# Nanobody variants against a DUF465 domain-containing protein

Target, a DUF465 domain-containing protein from Acidobacteriota: MMREPMVQEGFEISPRFRRSIEERIARLEEGADFDEAQLQFLTDQDHIRRQVRLVAVERAEALRMRLFLDRAGTRLPRPLIALDKKIS

Starting nanobody, numbered sequentially along the chain: QVQLVESGGGLVQPGGSLRLSCAASRSLSSFISVGWYRQAPGKERESVASHNRRGKTLYADSVKGRFTISRDNAKNTVYLQMNSLKPEDTAVYYCTTIDRETLEQSWGQGTQVTVSS

Predicted starting complex, target first:
Amino acid sequence: MMREPMVQEGFEISPRFRRSIEERIARLEEGADFDEAQLQFLTDQDHIRRQVRLVAVERAEALRMRLFLDRAGTRLPRPLIALDKKIS
Amino acid sequence: QVQLVESGGGLVQPGGSLRLSCAASRSLSSFISVGWYRQAPGKERESVASHNRRGKTLYADSVKGRFTISRDNAKNTVYLQMNSLKPEDTAVYYCTTIDRETLEQSWGQGTQVTVSS
């Protein structure tokens, strides 16, 4: 179920932090795909059900992190041009 | 219920190649994963290749680098390309699917692959 806030609030994150979240998303999605492909190698139905739940959890976490990144702006470092303006 | 029909098996010399096909009676999107397993006489069946619905593949160590699983969603068909075949690969090969909603596994009737001089 999606939640819609009554008031939008913007926030910014550094490019380094954004990349770290992107890397975690990639690991979660790669792990989910591995776990899903591994189902064919399982013989126990209870194990299959537990692994399908694990896949769902991994994908839900990755989705939450993607939605976080969609809401975040990217904070850029201040350019050195501002220092030049003080000189003049 | 799903019907799976394998084809493409046969007799081949060591080092040869075969391509197996598996036609499914439903869209491949109905399955959380598709795969291939094999059973040699007197042995337990073993999974050899798997393909999830997003393109991730896994292989048994004994076939890694020699076998390639693929799919054609438009034709509802799963393939197993088998290269560098060895006598140890002699088995009946079965296509398998796991239903996305029920998680029930389905099997084809199998196709014989024989690797012999």
């Amino acid at each position: 179920m999606m939640r819609e806030p009554m008031v939008q609030e913007g926030f910014e994150i550094s490019p380094r932090f954004r990349r770290s979240i992107e890397e975690r998303i990639a690991r979660l999605e790669e792990g989910a795909d591995f776990d899903e492909a591994q189902l064919q190698f399982l013989t126990d139905q209870d194990h299959i059900r537990r692994q399908v739940r694990l896949v769902a959890v991994e994908r839900a976490e990755a989705l939450r992190m993607r939605l976080f990144l969609d809401r975040a702006g990217t904070r850029l470092p201040r350019p050195l041009i501002a220092l030049d303006k003080k000189i003049s | 219920q799903v019907q799976l029909v394998e084809s493409g098996g046969g007799l081949v010399q060591p080092g040869g190649s075969l391509r197996l096909s598996c036609a499914a009676s439903r869209s491949l999107s109905s399955f959380i994963s598709v795969g291939w397993y094999r059973q040699a006489p007197g042995k337990e069946r073993e999974s050899v290749a798997s393909h999830n619905r997003r393109g991730k593949t896994l292989y048994a160590d004994s076939v890694k680098g020699r076998f390639t699983i693929s799919r054609d969603n438009a034709k509802n068909t799963v393939y197993l390309q088998m290269n560098s075949l060895k006598p140890e690969d002699t088995a009946v090969y079965y296509c398998t699917t796991i239903d996305r909603e029920t998680l029930e596994q389905s099997w084809g009737q199998g196709t014989q692959v024989t690797v012999s001089s």

All structures and outcomes here were predicted by a model rather than measured, and real binding may differ.

## N52G

In the starting nanobody, N52 of CDR2 hydrogen-bonded to the target's D33 and E36 and lay against E36 and A37. Replacing it with glycine improved predicted binding, and this variant became the current lead.

G52 only grazed the target's E36 and A37, but the binder's R53 and R54 both gained backbone hydrogen bonds to E36. R53 gave up its salt bridge to E36, and R54 its contact with target D33. Removing the side chain probably let the loop's backbone settle against the helix, which may have been worth more than the lost bonds.

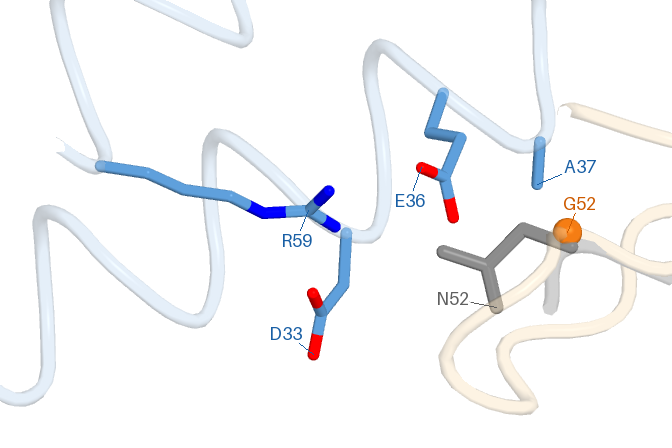
N52G beside target D33, E36, A37 and R59, with the old side chain in gray, the new one in orange and target residues in blue. Dashes in these pictures mark polar contacts in a single prediction; the text goes by what most predictions agree on, which may be fewer bonds.

## S33I

The binder's S33, in CDR1, rested against target Q40 and hydrogen-bonded to it through both backbone and side chain. With isoleucine here, predicted binding was greatly reduced.

The model could not place this variant reliably, so there were no new contacts to interpret. Isoleucine lacks the hydroxyl and is considerably larger, and it may have crowded the space around Q40.

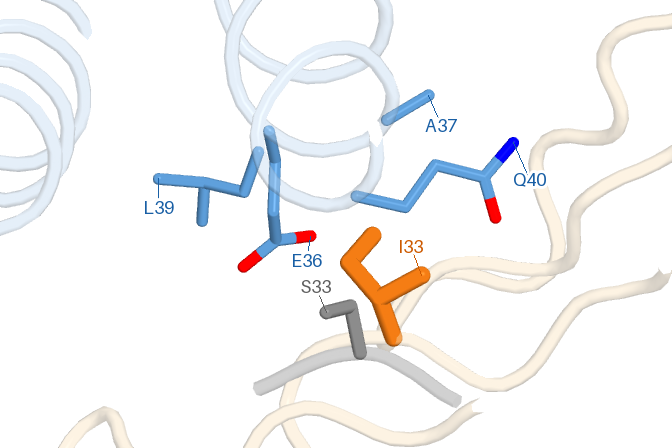
S33I with target E36, A37, L39 and Q40.

## S50F

S50 in the binder's CDR2 hydrogen-bonded to the backbone of target A37 and touched Q40 and F41. Mutation to phenylalanine sharply reduced predicted binding.

No dependable complex emerged. A serine that reaches the target's backbone sits very close to it, so an aromatic ring probably had too little room, besides being unable to make that bond.

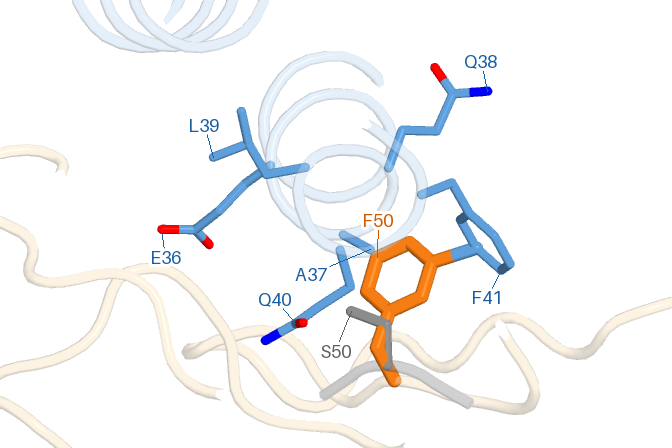
S50F and the target stretch from E36 to F41.

## R53S

In the current lead, R53 of CDR2 bonded through its backbone to target E36, while its positive charge lay near target R59. Predicted binding improved with serine, and R53S was carried forward alongside N52G.

S53 kept the backbone bond and added a side-chain hydrogen bond to E36, although the binder's R54 lost its own backbone bond to that glutamate. The gain could have come from the new bond or from relieving repulsion with R59.

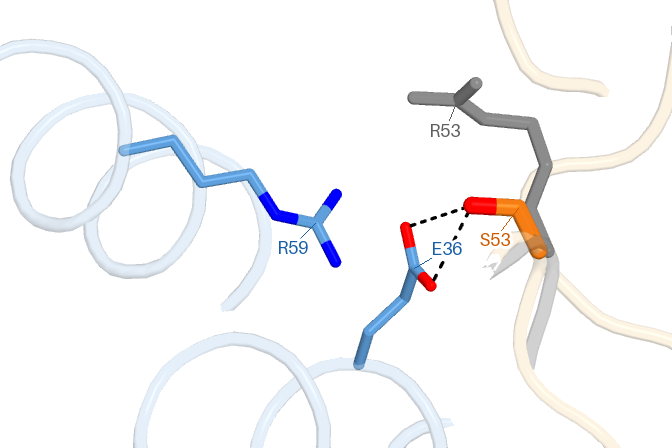
R53S with target E36 and R59.

## R54V

The next CDR2 residue, R54, also brought a positive charge close to target R59 and lay against it. Substituting valine reduced predicted binding, so the arginine stayed.

V54 touched target D33 instead of R59. Removing a like charge was evidently no guarantee of a gain. The long arginine may have offered useful surface contact, or suited the generally acidic patch around target D33 and E36.

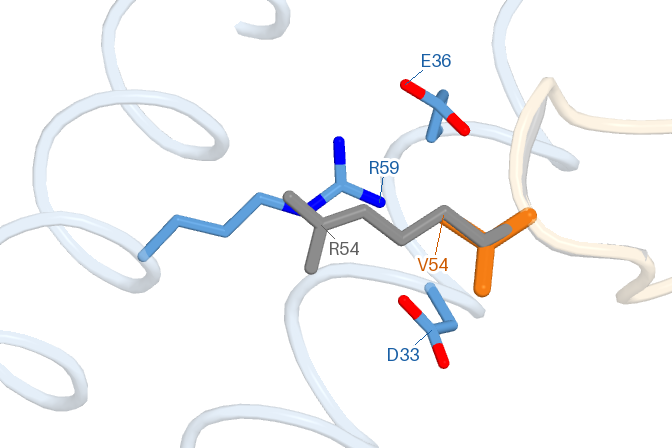
R54V with target D33, E36 and R59.

## I32E/T96L

The binder's I32, in CDR1, nestled against target E36, L39 and V52, while T96 in CDR3 just brushed Q40. Changing them to glutamate and leucine produced a large reduction in predicted binding.

The variant had no trustworthy binding position. Glutamate would put a negative charge beside the target's E36 and against hydrophobic side chains, and leucine could crowd Q40. Either might have been responsible.

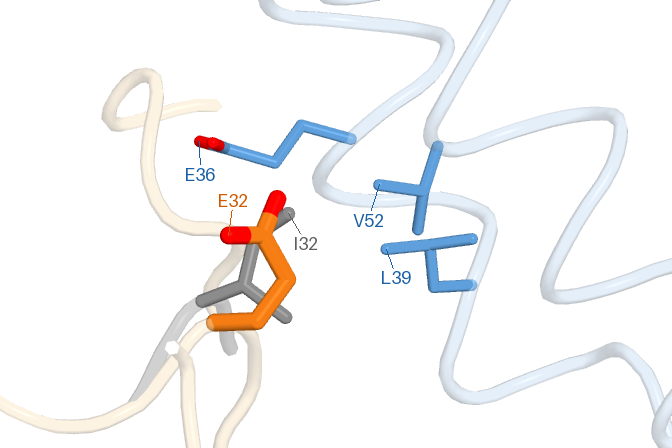
I32E near target E36, L39 and V52, with the variant laid onto the earlier design's pose.

## S33V

S33 of CDR1 still touched and hydrogen-bonded to target Q40 when it was changed to valine. Predicted binding was essentially unchanged, and the current lead was retained.

V33 made only light contact with target E36, A37, L39 and Q40. The binder's T96 gained a hydrogen bond to Q40, while its I98 and Q105 lost their interactions with that residue. The serine's bonds therefore seemed dispensable, which suggests that isoleucine's earlier problem was its size.

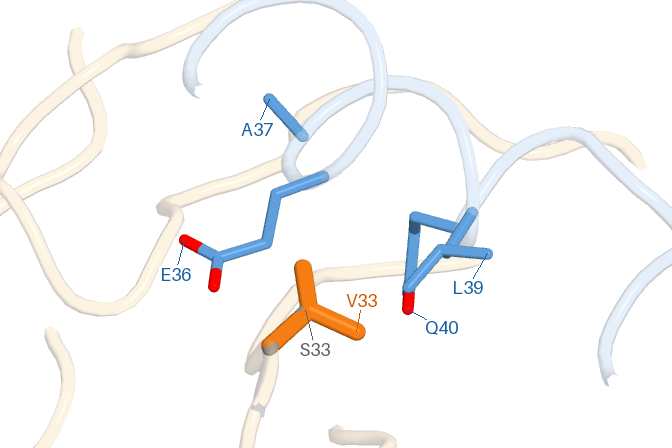
S33V with target E36, A37, L39 and Q40.

## G35S/L58K

This variant combined serine at the binder's G35, a CDR1 residue at the edge of contact with target Q40, and lysine at L58, a CDR2 residue lying across target F34, A37, Q38 and F41. Together they strongly reduced predicted binding.

The model found no convincing arrangement for the complex. A charged lysine seems a poor match for a largely hydrophobic patch, but the serine also added bulk near Q40, and this variant could not separate the effects.

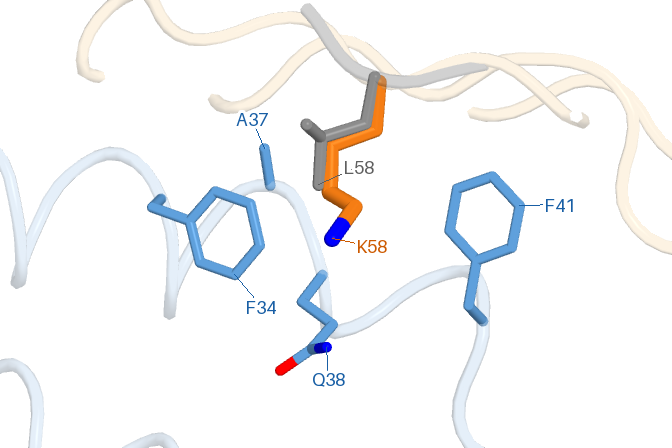
L58K near target F34, A37, Q38 and F41, with the variant superimposed on the earlier design's pose.

## L103Q

In CDR3, the binder's L103 made a backbone hydrogen bond to target Q45 and leaned on R49 and V52. Glutamine left predicted binding about the same and was not adopted.

Q103 preserved all of these interactions, and the binder's I98 picked up contact with target I48. The site apparently accepted a polar side chain of similar reach, and the backbone bond did not depend on leucine.

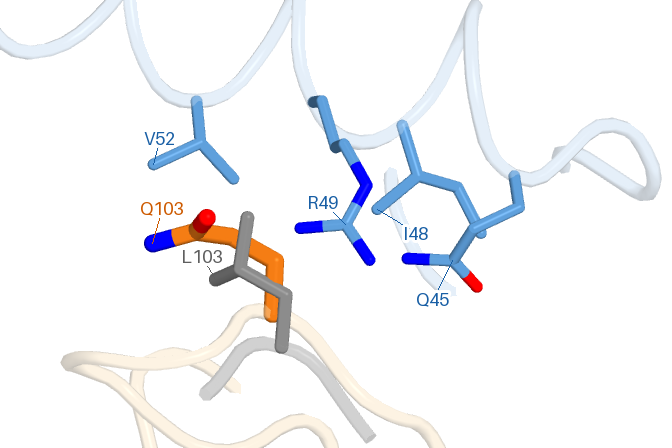
L103Q with target Q45, I48, R49 and V52.

## S33V/Q105R

Both S33 in the binder's CDR1 and Q105 in its CDR3 hydrogen-bonded to target Q40. Replacing them with valine and arginine improved predicted binding, giving a current lead of S33V/N52G/R53S/Q105R.

V33 sat against Q40, and R105 kept a hydrogen bond to Q40 while also reaching the backbone of L42 in the adjoining target loop. The binder's T96 gained a backbone bond to Q40, and its I98 lost contact there. Since S33V alone had been neutral, the arginine's longer reach probably supplied the gain, although it may have needed the valine alongside it.

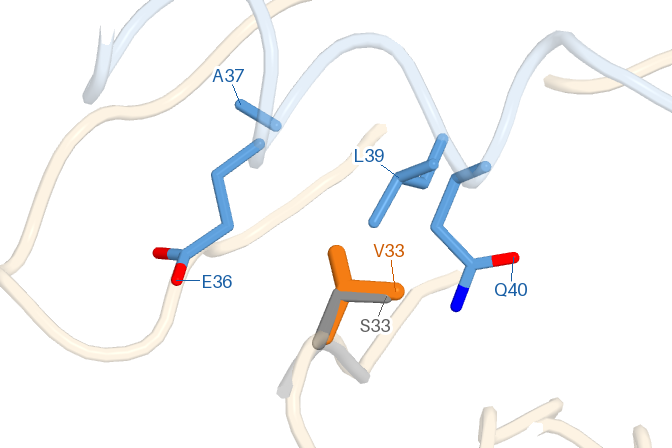
S33V, from the S33V/Q105R variant, with target E36, A37, L39 and Q40.

## G52R/R105S

The binder's G52 lay lightly against target E36 and A37, and its R105 bonded to Q40 and the L42 backbone. Predicted binding fell steeply when they became arginine and serine, respectively.

No reliable complex was obtained. Arginine may not have fitted where CDR2 approached the helix, and serine was probably too short to replace the bonds of R105. The loss could not be assigned to one mutation.

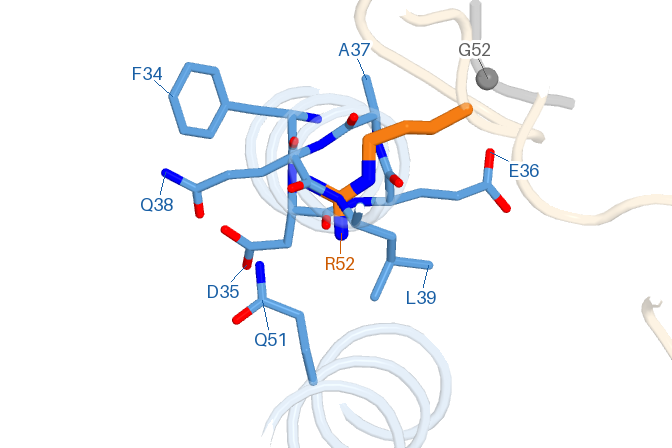
G52R near target F34 to L39 and Q51, with the variant laid onto the earlier design's pose.

## G52N/L103G

Here the binder's G52, next to target E36 and A37, reverted to asparagine. At the same time, glycine replaced L103, which touched target R49 and V52 and bonded to Q45. The pair reduced predicted binding and was dropped.

N52 rested on target E36 without its original hydrogen bonds, and G103 kept only the backbone bond to Q45. The binder's I32 lost contact with target V52, its V33 lost Q40, and framework bonds to Q40 rearranged. Restored bulk in CDR2 and lost contact surface in CDR3 could both have contributed.

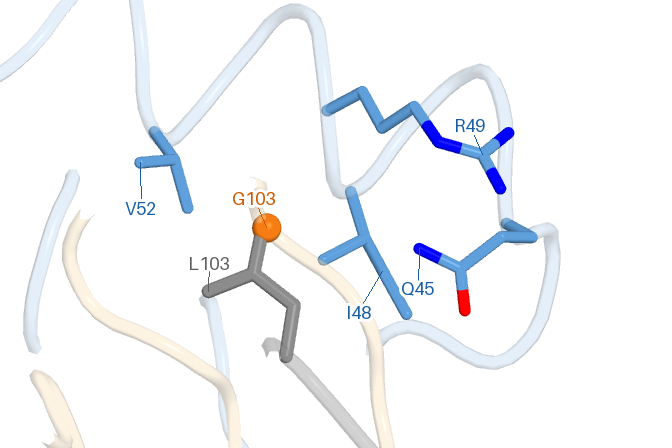
L103G with target Q45, I48, R49 and V52.

## V33T/G52N

Threonine replaced the binder's V33, which lay against target Q40, and asparagine replaced G52, beside target E36 and A37. The reduction in predicted binding was large.

T33 made no consistent contact with the target, although N52 hydrogen-bonded to E36. The binder's I32 lost target L39, and its S47 and S50 lost their bonds to the backbones of Q40 and A37. New contacts formed with target T43 and I48. This pattern suggests that the nanobody shifted along the target, though neither mutation could be singled out as the cause.

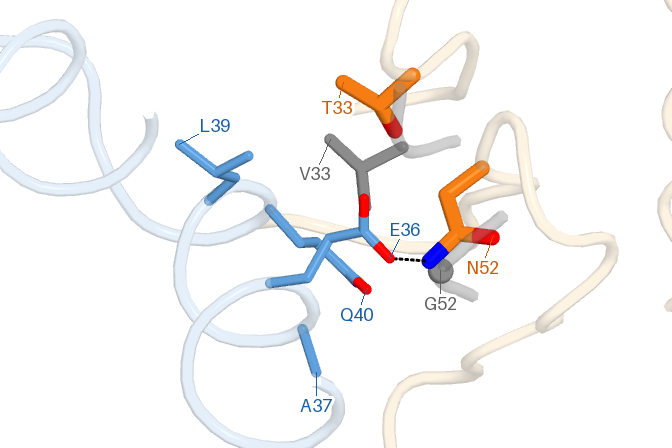
V33T and G52N with target E36, A37, L39 and Q40.

## S53A

S53 in the binder's CDR2 hydrogen-bonded to target E36 through both its backbone and its hydroxyl. With alanine, predicted binding was practically unchanged, and the current lead kept serine.

A53 retained the backbone bond, and the binder's R54 regained one to E36. The hydroxyl thus appeared optional. The earlier benefit of R53S probably came mainly from removing a bulky, positive side chain near target R59.

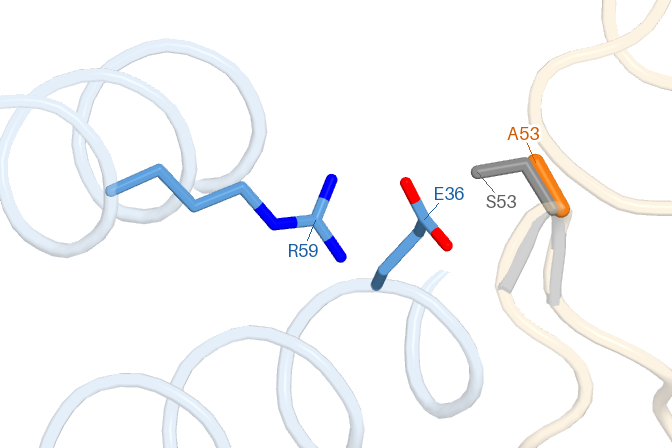
S53A with target E36 and R59.

## G35S

The binder's G35, which only skimmed target Q40, was now changed to serine on its own. This greatly reduced predicted binding.

S35 itself still had little contact with Q40, but its surroundings changed. The binder's V33 lost contact with Q40, and the bonds from S47 and T96 disappeared, while S50 and R105 formed new ones. Glycine probably left room for Q40 to sit among these partners. Serine could also have been enough to explain the earlier G35S/L58K result, leaving the effect of lysine unknown.

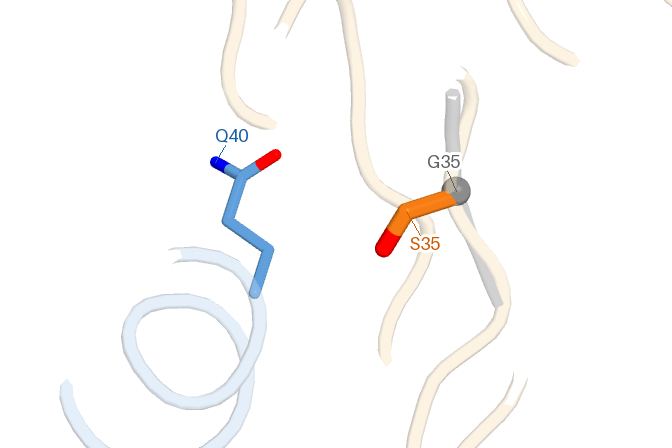
G35S with target Q40.

## R54F

The binder's R54, still lying against the like-charged target R59, was replaced by phenylalanine. Predicted binding was much reduced, and the mutation was not kept.

F54 still touched R59. Farther away, the binder's S47 and T96 lost hydrogen bonds to target Q40, while R105 gained one to its backbone. The local contacts did not explain so large a loss, but both hydrophobic replacements at this position had fared worse than arginine.

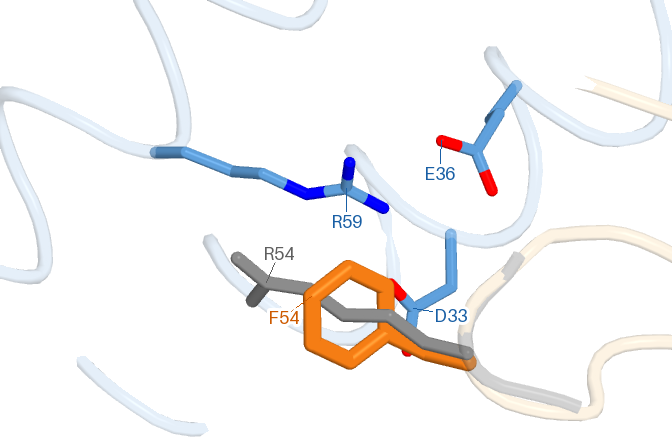
R54F with target D33, E36 and R59.

## What the predictions favor against this target

The best design was S33V/N52G/R53S/Q105R, with a confidently modelled interface and greatly improved predicted binding over the start.

Final nanobody: QVQLVESGGGLVQPGGSLRLSCAASRSLSSFIVVGWYRQAPGKERESVASHGSRGKTLYADSVKGRFTISRDNAKNTVYLQMNSLKPEDTAVYYCTTIDRETLERSWGQGTQVTVSS

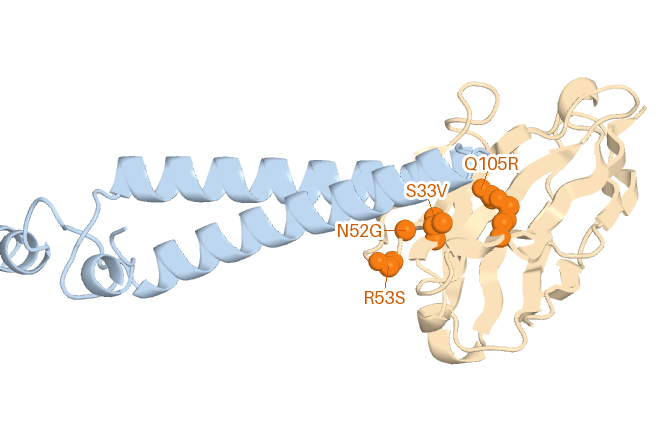
The whole final complex, with the target in pale blue, the binder in pale orange and side chains that differ from the start as orange spheres.

Target Q40 was the center of the interface. The binder's V34, Y37, S47, T96 and R105 hydrogen-bonded to it, and V33 and S50 lay against it. The predictions favor leaving it room, with glycine at binder position 35, serine at 50, and serine or valine at 33. Alongside V33, they favor arginine at 105, long enough to reach the target's L42 backbone.

Near target E36 and A37, they favor a compact CDR2 that bonds through its backbone, with glycine at 52 and serine or alanine at 53. Arginine remained the best residue tried at 54, despite the nearby target R59.

Hydrophobic contacts flanked this center, with binder I32 against target L39 and V52, and binder L58 against target F34 and F41. Keeping both nonpolar is the cautious choice, since charges there were tested only in pairs of mutations. Binder position 103 accepted leucine or glutamine against target R49 and V52.

The predictions argue against added bulk at binder positions 35 and 50, isoleucine at 33, asparagine at 52, arginine at 53, and valine or phenylalanine at 54.